A binder for this site on the protein component of ribonuclease P from Alteromonadales had to cover a largely helical surface of mixed chemistry, where exposed leucine, valine and aromatic side chains lay beside polar groups and a run of positively charged lysines. Structures and outcomes were all computed, so each change in binding described here is a prediction that no experiment has checked.

Target: MGENSFSRELRLLTPTHFEFVFKNATPAVSPNLTLLARHNDSPNPRLGITVAKKRVKKAHDRNRIKRIVRESFRNHQQSLPNIDIVVVGKSGLDKLSNQELFLVLSKLWKKLAKRCEKSQ

Starting nanobody: EVQLVESGGGLVQPGGSLRLSCAASGFTISDDVMAWFRQAPGKEREFVAESFNPNRNYYGASVVGRFTMSRDDSKNTVYLQMNSLRAEDTAVYYCAAATISSSDSVSIYWGQGTLVTVSS

This is the structural model for those sequences.
Amino acid sequence: MGENSFSRELRLLTPTHFEFVFKNATPAVSPNLTLLARHNDSPNPRLGITVAKKRVKKAHDRNRIKRIVRESFRNHQQSLPNIDIVVVGKSGLDKLSNQELFLVLSKLWKKLAKRCEKSQ
Amino acid sequence: EVQLVESGGGLVQPGGSLRLSCAASGFTISDDVMAWFRQAPGKEREFVAESFNPNRNYYGASVVGRFTMSRDDSKNTVYLQMNSLRAEDTAVYYCAAATISSSDSVSIYWGQGTLVTVSS
């Protein structure tokens, strides 16, 4: 139960955190969202989420997406290397059902973990 | 053509067991996320189980401790062992896959479903 909590040390909180990832990211891509990751110096993976109003207009949809992303990350964190991950929402993301979004995220975590291991 | 074909559904008494199978064709499941969802009449499709990799499975809160998901990569098949079945487990059970297309983007596939009825 505590293994799946989303504590403050698991979050990217500042623009500097996001900029760190953006400067030299390993991507995992899908049509409606992209994960960008970079190895960190922390004992755990960390997550940041950006879903711009231009991409997903309704606040309820943005909140739904963020909730599912956080839940998926919490569930998969033990399967991830120590990387900082930024989830970038793209157009059409609000069209995905909760089930589709969860499945896409699961596959992208797996793809990202594999790519980050190979790049070392 | 990608296909997911579920089987093993049927009528079972409360407290009983069933084993569902999902045979995949058109792709190799070893690199993919495989999952089970269910939909009871009048309800939204609900997450049941996910096989992230051979060593990591995730379960919905309503089924944890009772259901077990497994893979047989040599048969390109995933299974859902359902024990201690209850009336509320009555639903159509769907197999799902999140896989990578030839264009390096994530695709999602659904089976047609198999009916499980738990009734006295």
């Amino acid at each position: 139960m505590g293994e799946n909590s989303f504590s403050r040390e698991l979050r990217l909180l500042t623009p500097t955190h996001f900029e760190f990832v953006f400067k030299n990211a390993t991507p995992a891509v899908s049509p409606n969202l992209t994960l960008l990751a970079r190895h960190n110096d922390s004992p755990n993976p960390r997550l940041g989420i950006t879903v711009a109003k231009k991409r997903v207009k309704k606040a309820h949809d943005r909140n739904r997406i963020k909730r599912i992303v956080r839940e998926s990350f919490r569930n998969h964190q033990q399967s991830l290397p120590n990387i900082d991950i930024v989830v970038v929402g793209k157009s059409g993301l609000d069209k995905l059902s909760n089930q589709e979004l969860f499945l896409v995220l699961s596959k992208l975590w797996k793809k990202l973990a594999k790519r980050c291991e190979k790049s070392q | 053509e990608v296909q997911l074909v579920e089987s093993g559904g049927g009528l079972v008494q409360p407290g009983g067991s069933l084993r569902l199978s999902c045979a995949a064709s058109g792709f190799t499941i070893s690199d993919d996320v495989m999952a089970w969802f269910r939909q009871a009449p009048g309800k939204e499709r609900e997450f049941v189980a996910e096989s992230f990799n051979p060593n990591r499975n995730y379960y919905g809160a309503s089924v944890v401790g009772r259901f077990t998901m497994s893979r047989d990569d040599s048969k390109n098949t995933v299974y859902l062992q359902m024990n201690s079945l209850r009336a509320e487990d009555t639903a159509v059970y769907y197999c799902a896959a999140a896989t990578i297309s030839s264009s390096d983007s994530v695709s999602i596939y659904w089976g047609q479903g198999t009916l499980v009825t738990v009734s006295s």

Numbering runs sequentially along each chain, without an antibody numbering scheme. At the start, the nanobody's framework covered target Gln99, Phe102 and Leu103, and its CDR2 loop met target Asn75, His76 and Ser79. Aspartates in CDR1 and CDR3 paired with the lysines. Each round mutated the working design, the best nanobody so far, and was compared with it.

## Round 1

Val33→Leu in CDR1 and Val106→Leu in CDR3 made binding far less likely, by the model. The leucines added contacts with target Leu103 and Pro31, respectively, but binder Phe47 lost target Phe102. The extra bulk may have disturbed the fit, and neither mutation was kept.

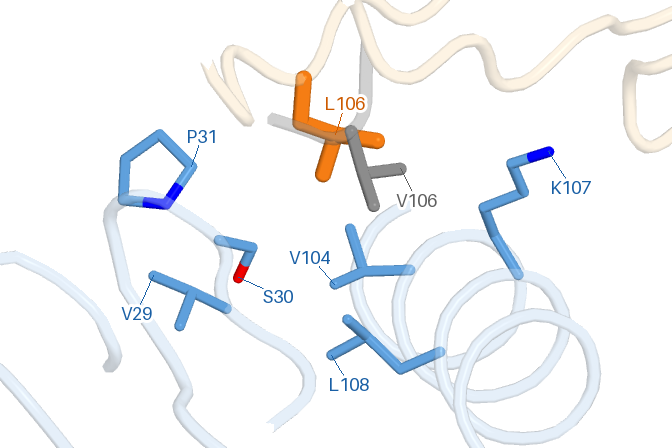
Val106→Leu near target Ser30, Pro31 and Val104, with the old side chain gray, the new one orange and target residues blue. Each close-up shows one of several predicted models, with close polar atoms joined by dashes; the discussion ignores those that don't recur across predictions.

## Round 2

With Ala35→Leu in CDR1 and Ile108→Ser in CDR3, the nanobody was predicted to be far less likely to bind and could not be placed reliably. Ala35 had grazed target Leu103, while Ile108 had rested against target Glu100 and Leu103. Crowding at 35 or lost nonpolar cover at 108 could have been responsible.

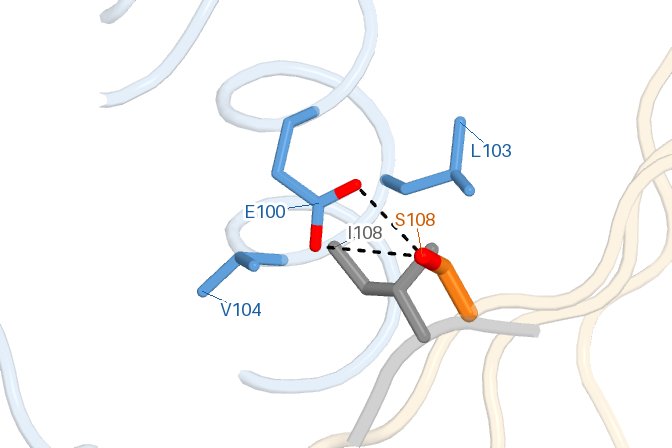
Ile108→Ser beside target Glu100, Leu103 and Val104.

## Round 3

Val33→Glu, Glu50→Asn and Asp104→Ala left the modelled likelihood of binding about the same. In CDR2, Asn50 gave up hydrogen bonds to target His76 and Ser106, and Ala104 traded a salt bridge to target Lys111 for a backbone hydrogen bond. The pose shifted and Glu33 met target Leu103, so new contacts may have offset the losses. The working design was unchanged.

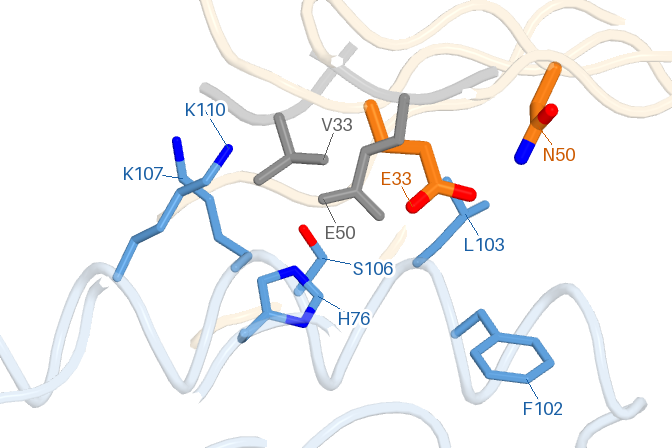
Val33→Glu and Glu50→Asn among target His76, Leu103, Ser106 and Lys107.

## Round 4

The model rated Asp31→Trp with Glu50→Trp far less likely to bind and found no dependable pose. Asp31 had formed a salt bridge with target Lys114, and Glu50 had hydrogen-bonded to target His76 and Ser106. Large, uncharged rings probably suited at least one of these polar spots poorly.

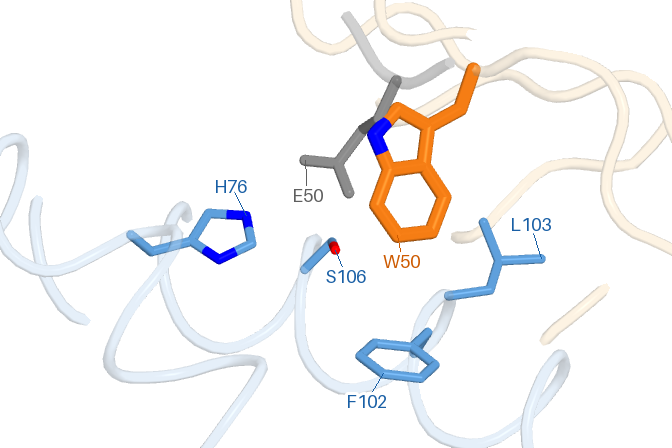
Glu50→Trp near target His76, Phe102 and Ser106.

## Round 5

Ile100→Phe and Ile108→Val, both in CDR3, made no appreciable difference to predicted binding and were not adopted. Phe100 kept target Lys107 and reached Lys111, while the shorter Val108 held target Leu103 but lost Glu100. A gain and a loss may have cancelled.

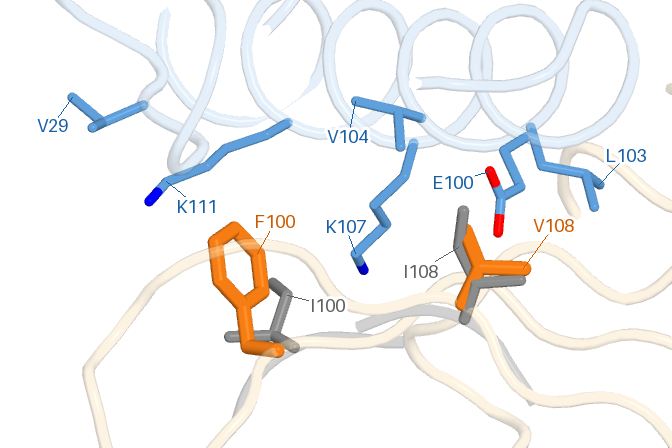
Ile100→Phe and Ile108→Val with target Glu100, Leu103, Lys107 and Lys111.

## Round 6

Val33→Asn with Ile108→Phe was more likely to bind, by the model, and became the working design. Asn33 kept valine's contacts and added a hydrogen bond to the backbone of target Ser106. Phe108 extended beyond target Glu100 and Leu103 to Leu96 and Val104, a nonpolar patch well suited to a broad ring. Binder Arg71 also ceased to sit near the like-charged target Lys110. Either mutation could have contributed.

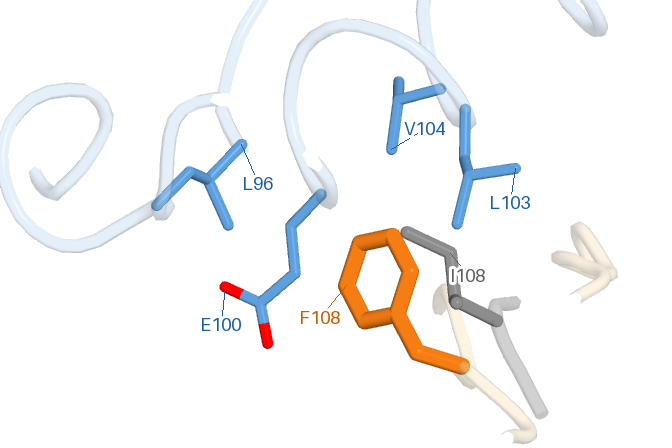
Ile108→Phe against target Leu96, Glu100, Leu103 and Val104.

## Round 7

Asp32→Ser, Asp104→Glu and Val106→Ile lowered the predicted likelihood of binding. Ser32 lost the salt bridge to target Lys107, and Glu104, though still acidic, lost the one to target Lys111. Ile106 added contact with target Val104, apparently too little to compensate.

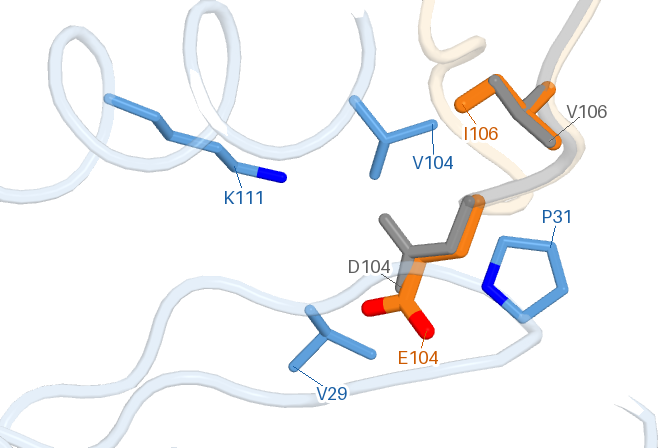
Asp104→Glu and Val106→Ile near target Val29, Pro31, Val104 and Lys111.

## Round 8

After Asn33→Trp, Phe52→Val and Ile100→Leu, modelled binding was far less likely and the pose uncertain. Tryptophan replaced the small amide bonded to target Ser106, and valine removed a CDR2 ring that had touched target His76, Ser79, Trp109 and Lys110. Both seemed more disruptive than swapping isomers beside target Lys107 and Leu108, though none was tested alone.

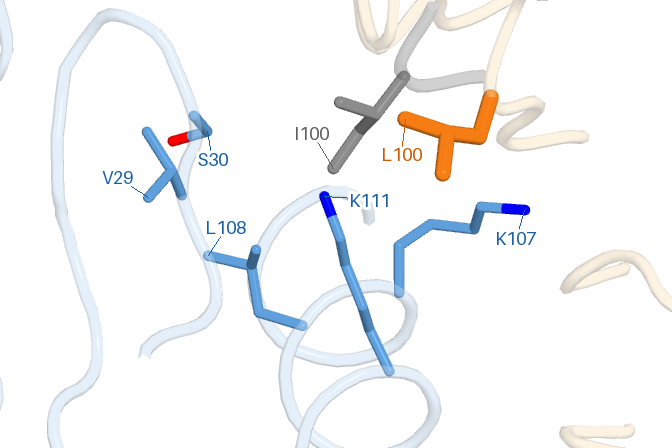
Ile100→Leu near target Lys107 and Leu108, with the variant laid onto the earlier design's pose.

## Round 9

Asn33→Lys and Glu50→Thr gave a nanobody far less likely to bind, by the model, with no trustworthy placement. Both original residues had hydrogen-bonded to target Ser106. The pair removed a negative charge and added a positive one near target Lys107 and Lys110, which plausibly caused repulsion.

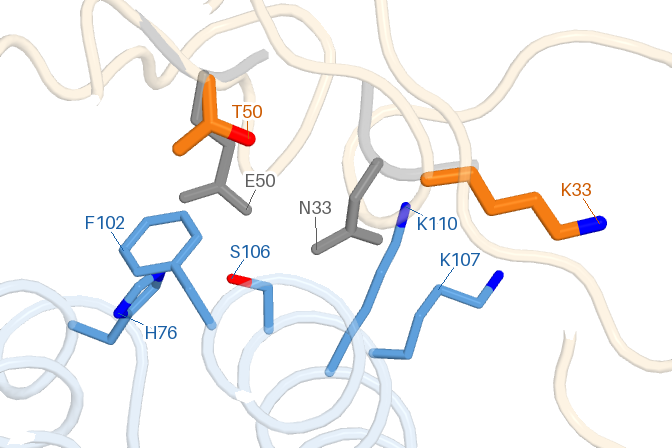
Asn33→Lys and Glu50→Thr near target His76, Ser106, Lys107 and Lys110, with the variant overlaid on the earlier pose.

## Round 10

Tyr58→Met, Asp104→Gly and Ser105→Asp made predicted binding less likely. In CDR2, Met58 kept target His76 but lost Asn75 and the hydrogen bond to Ser79. Gly104 gave up the salt bridge to target Lys111, and the neighbouring Asp105 did not take it over, only brushing target Pro31.

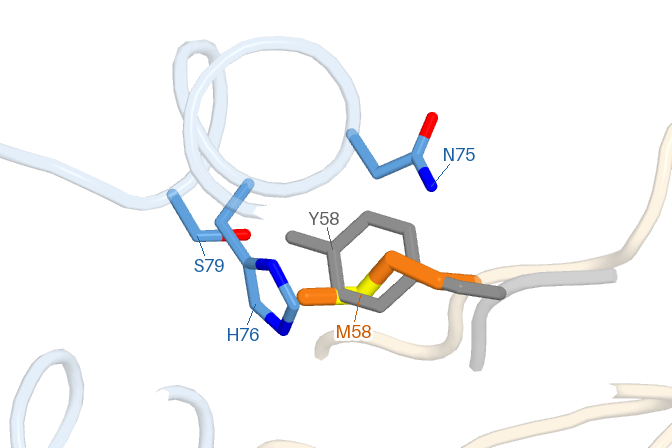
Tyr58→Met beside target Asn75, His76 and Ser79.

## Round 11

The CDR3 pair Ala97→Leu and Ile100→Leu raised the modelled likelihood of binding and was carried forward. Leu97, like alanine, only grazed target Leu103, while Leu100 moved from target Lys107 and Leu108 to Ser30. These contacts did not explain the gain.

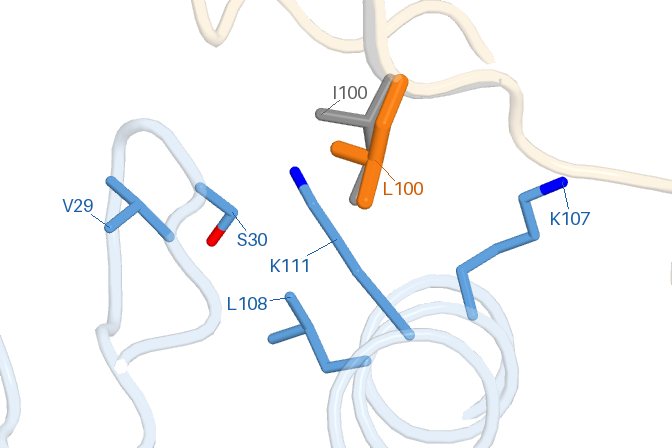
Ile100→Leu among target Ser30, Lys107 and Leu108.

## Round 12

By the model, Asn33→Gly, Asn53→Ala and Tyr58→Trp left the nanobody far less likely to bind. Glycine erased the hydrogen bonds Asn33 now made to target Ser106 and Lys110. Trp58 still lay against target Asn75 and His76 but lost the bond to Ser79. These losses probably mattered more than that of Asn53's marginal contact with target Lys110.

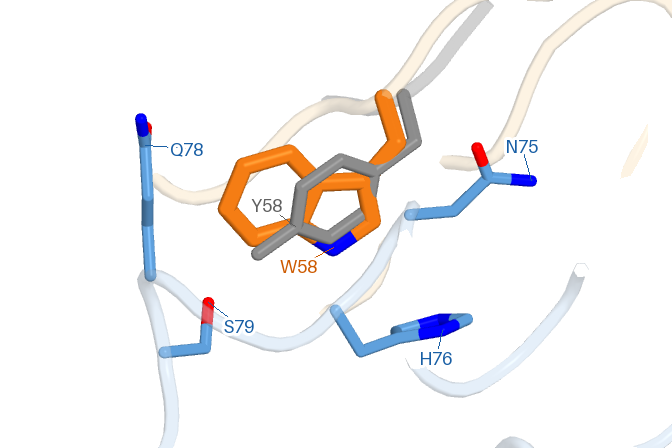
Tyr58→Trp near target Asn75, His76 and Ser79.

## Round 13

Thr99→Arg with Phe108→Tyr was far less likely to bind in the prediction. Threonine had been in slight contact with target Lys107, and arginine put a like charge beside it, a probable source of repulsion. Tyr108 lost target Leu96 but kept the rest of the patch.

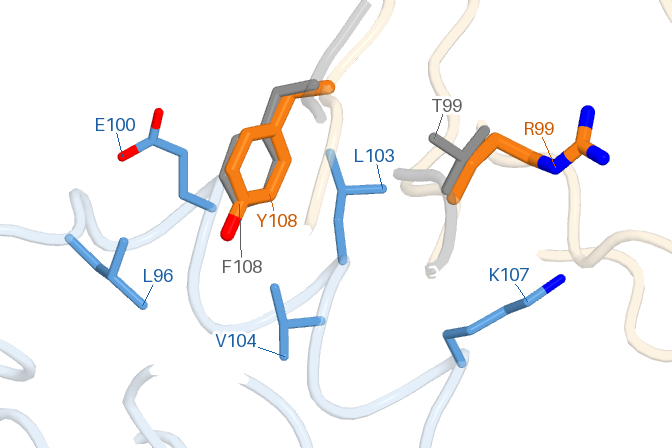
Thr99→Arg and Phe108→Tyr with target Leu96, Leu103, Val104 and Lys107.

## Round 14

Phe52→Trp, Asn53→Asp and the reversion Leu97→Ala made binding more likely, by the model, and all entered the working design. Trp52 retained phenylalanine's contacts and added a hydrogen bond to target Ser106, as an indole NH can. Asp53 had no stable partner, and Ala97 remained peripheral. Binder Tyr59 and Ala98 gained backbone hydrogen bonds to target Asn75 and Lys107, respectively, while binder Asn33 lost its bond to the target Ser106 backbone. Trp52 was a plausible, unisolated source of the gain.

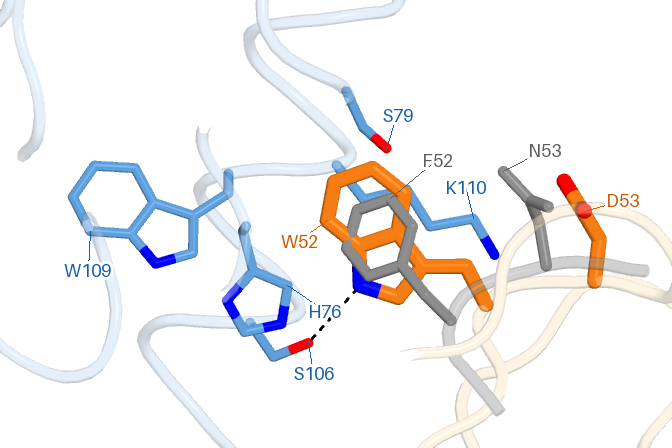
Phe52→Trp and Asn53→Asp near target His76, Ser79, Ser106, Trp109 and Lys110.

## Round 15

Predicted binding became far less likely with Asp31→Gln and Tyr58→Arg. Gln31 moved its backbone hydrogen bond from target Lys110 to Lys107. Arg58 reached target Phe102 but abandoned His76 and Ser79, and binder Tyr59 lost its bond to target Asn75. Both mutations also made the binder more positive, probably a liability against this basic face.

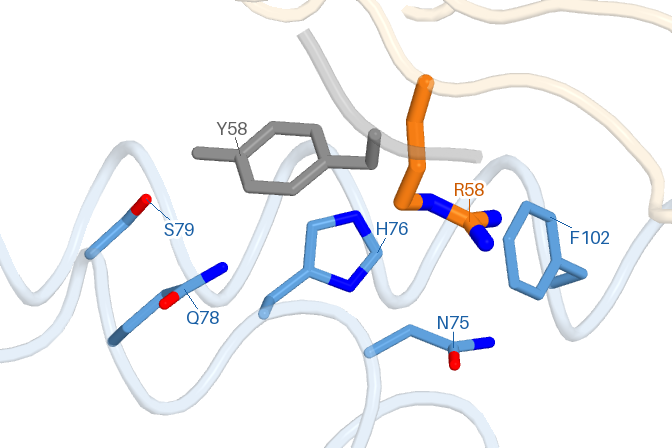
Tyr58→Arg among target Asn75, His76, Ser79 and Phe102.

## Round 16

Ser103→Asp and Phe108→Tyr left the nanobody about as likely to bind, by the model, and were not kept. Ser103 had skimmed target Pro31, and Asp103 found no lasting partner. Tyr108 again lost only target Leu96. Its apparent tolerance here suggested that Arg99 had been the main problem in round 13, although the backgrounds differed.

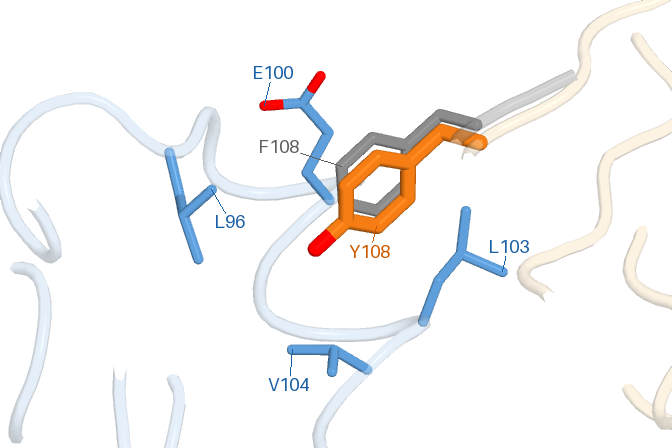
Phe108→Tyr beside target Leu96, Glu100, Leu103 and Val104.

## Round 17

Arg56→Tyr, Tyr58→His and Phe108→His yielded a design the model judged far less likely to bind and could not position reliably. Arg56 had been marginal, but Tyr58 had bonded to target Ser79 and Phe108 had covered the patch around target Leu103. The smaller, polar histidine may have served neither role.

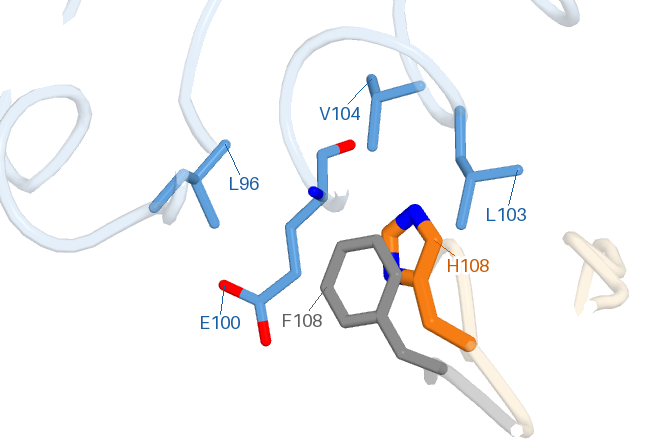
Phe108→His near target Leu96, Leu103 and Val104, with the variant overlaid on the earlier pose.

## Round 18

With Trp52→Gly and Ser105→Thr, modelled binding was far less likely and no credible pose emerged. Ser105 had only skirted target Pro31, so the likelier cause was removing the ring that spanned target His76, Ser79, Trp109 and Lys110.

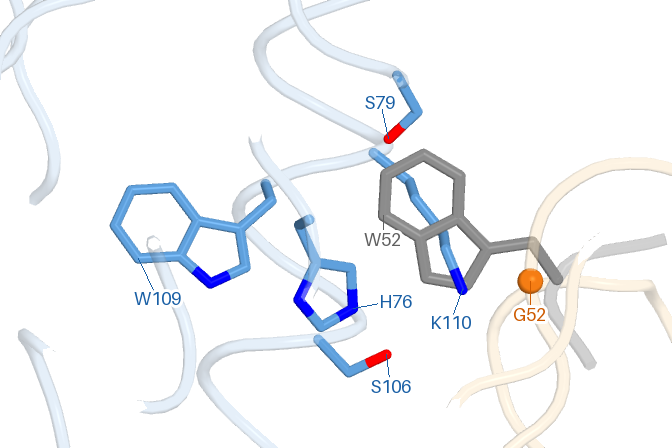
Trp52→Gly among target His76, Ser79, Ser106, Trp109 and Lys110.

## What the predictions favor

The best design came from round 14 and carried Val33→Asn, Phe52→Trp, Asn53→Asp, Ile100→Leu and Ile108→Phe. By the model, it was far more likely to bind than the starting nanobody, and its interface was confidently predicted.

Final nanobody: EVQLVESGGGLVQPGGSLRLSCAASGFTISDDNMAWFRQAPGKEREFVAESWDPNRNYYGASVVGRFTMSRDDSKNTVYLQMNSLRAEDTAVYYCAAATLSSSDSVSFYWGQGTLVTVSS

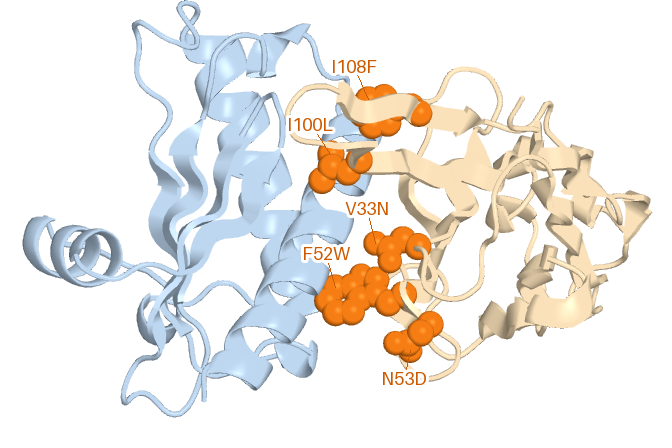
The final complex, with the target pale blue, the binder pale orange and side chains that differ from the start as orange spheres.

Since mutations always came in groups, each preference is an inference. The predictions favored aromatic side chains at three binder positions: tryptophan at 52 against target His76, Trp109 and Lys110, tyrosine at 58 bonding to target Ser79, and phenylalanine at 108 over target Leu96, Leu103 and Val104. Tyrosine appeared tolerable at 108, while every variant replacing Tyr58 fared worse. Binder Phe37, Arg45, Phe47 and Trp110, never varied, supplied the framework contacts around target Gln99, Phe102 and Leu103.

Around target Ser106 and the lysines, the predictions favored compact polar groups and acids in the binder: Asn33 and Glu50 for hydrogen bonds, and Asp32 for a salt bridge to target Lys107, although one shifted pose managed without Glu50. They disfavored designs that added positive charge near those lysines, put bulky residues at binder positions 33 or 50, shrank the ring at 52, or placed serine or histidine at 108.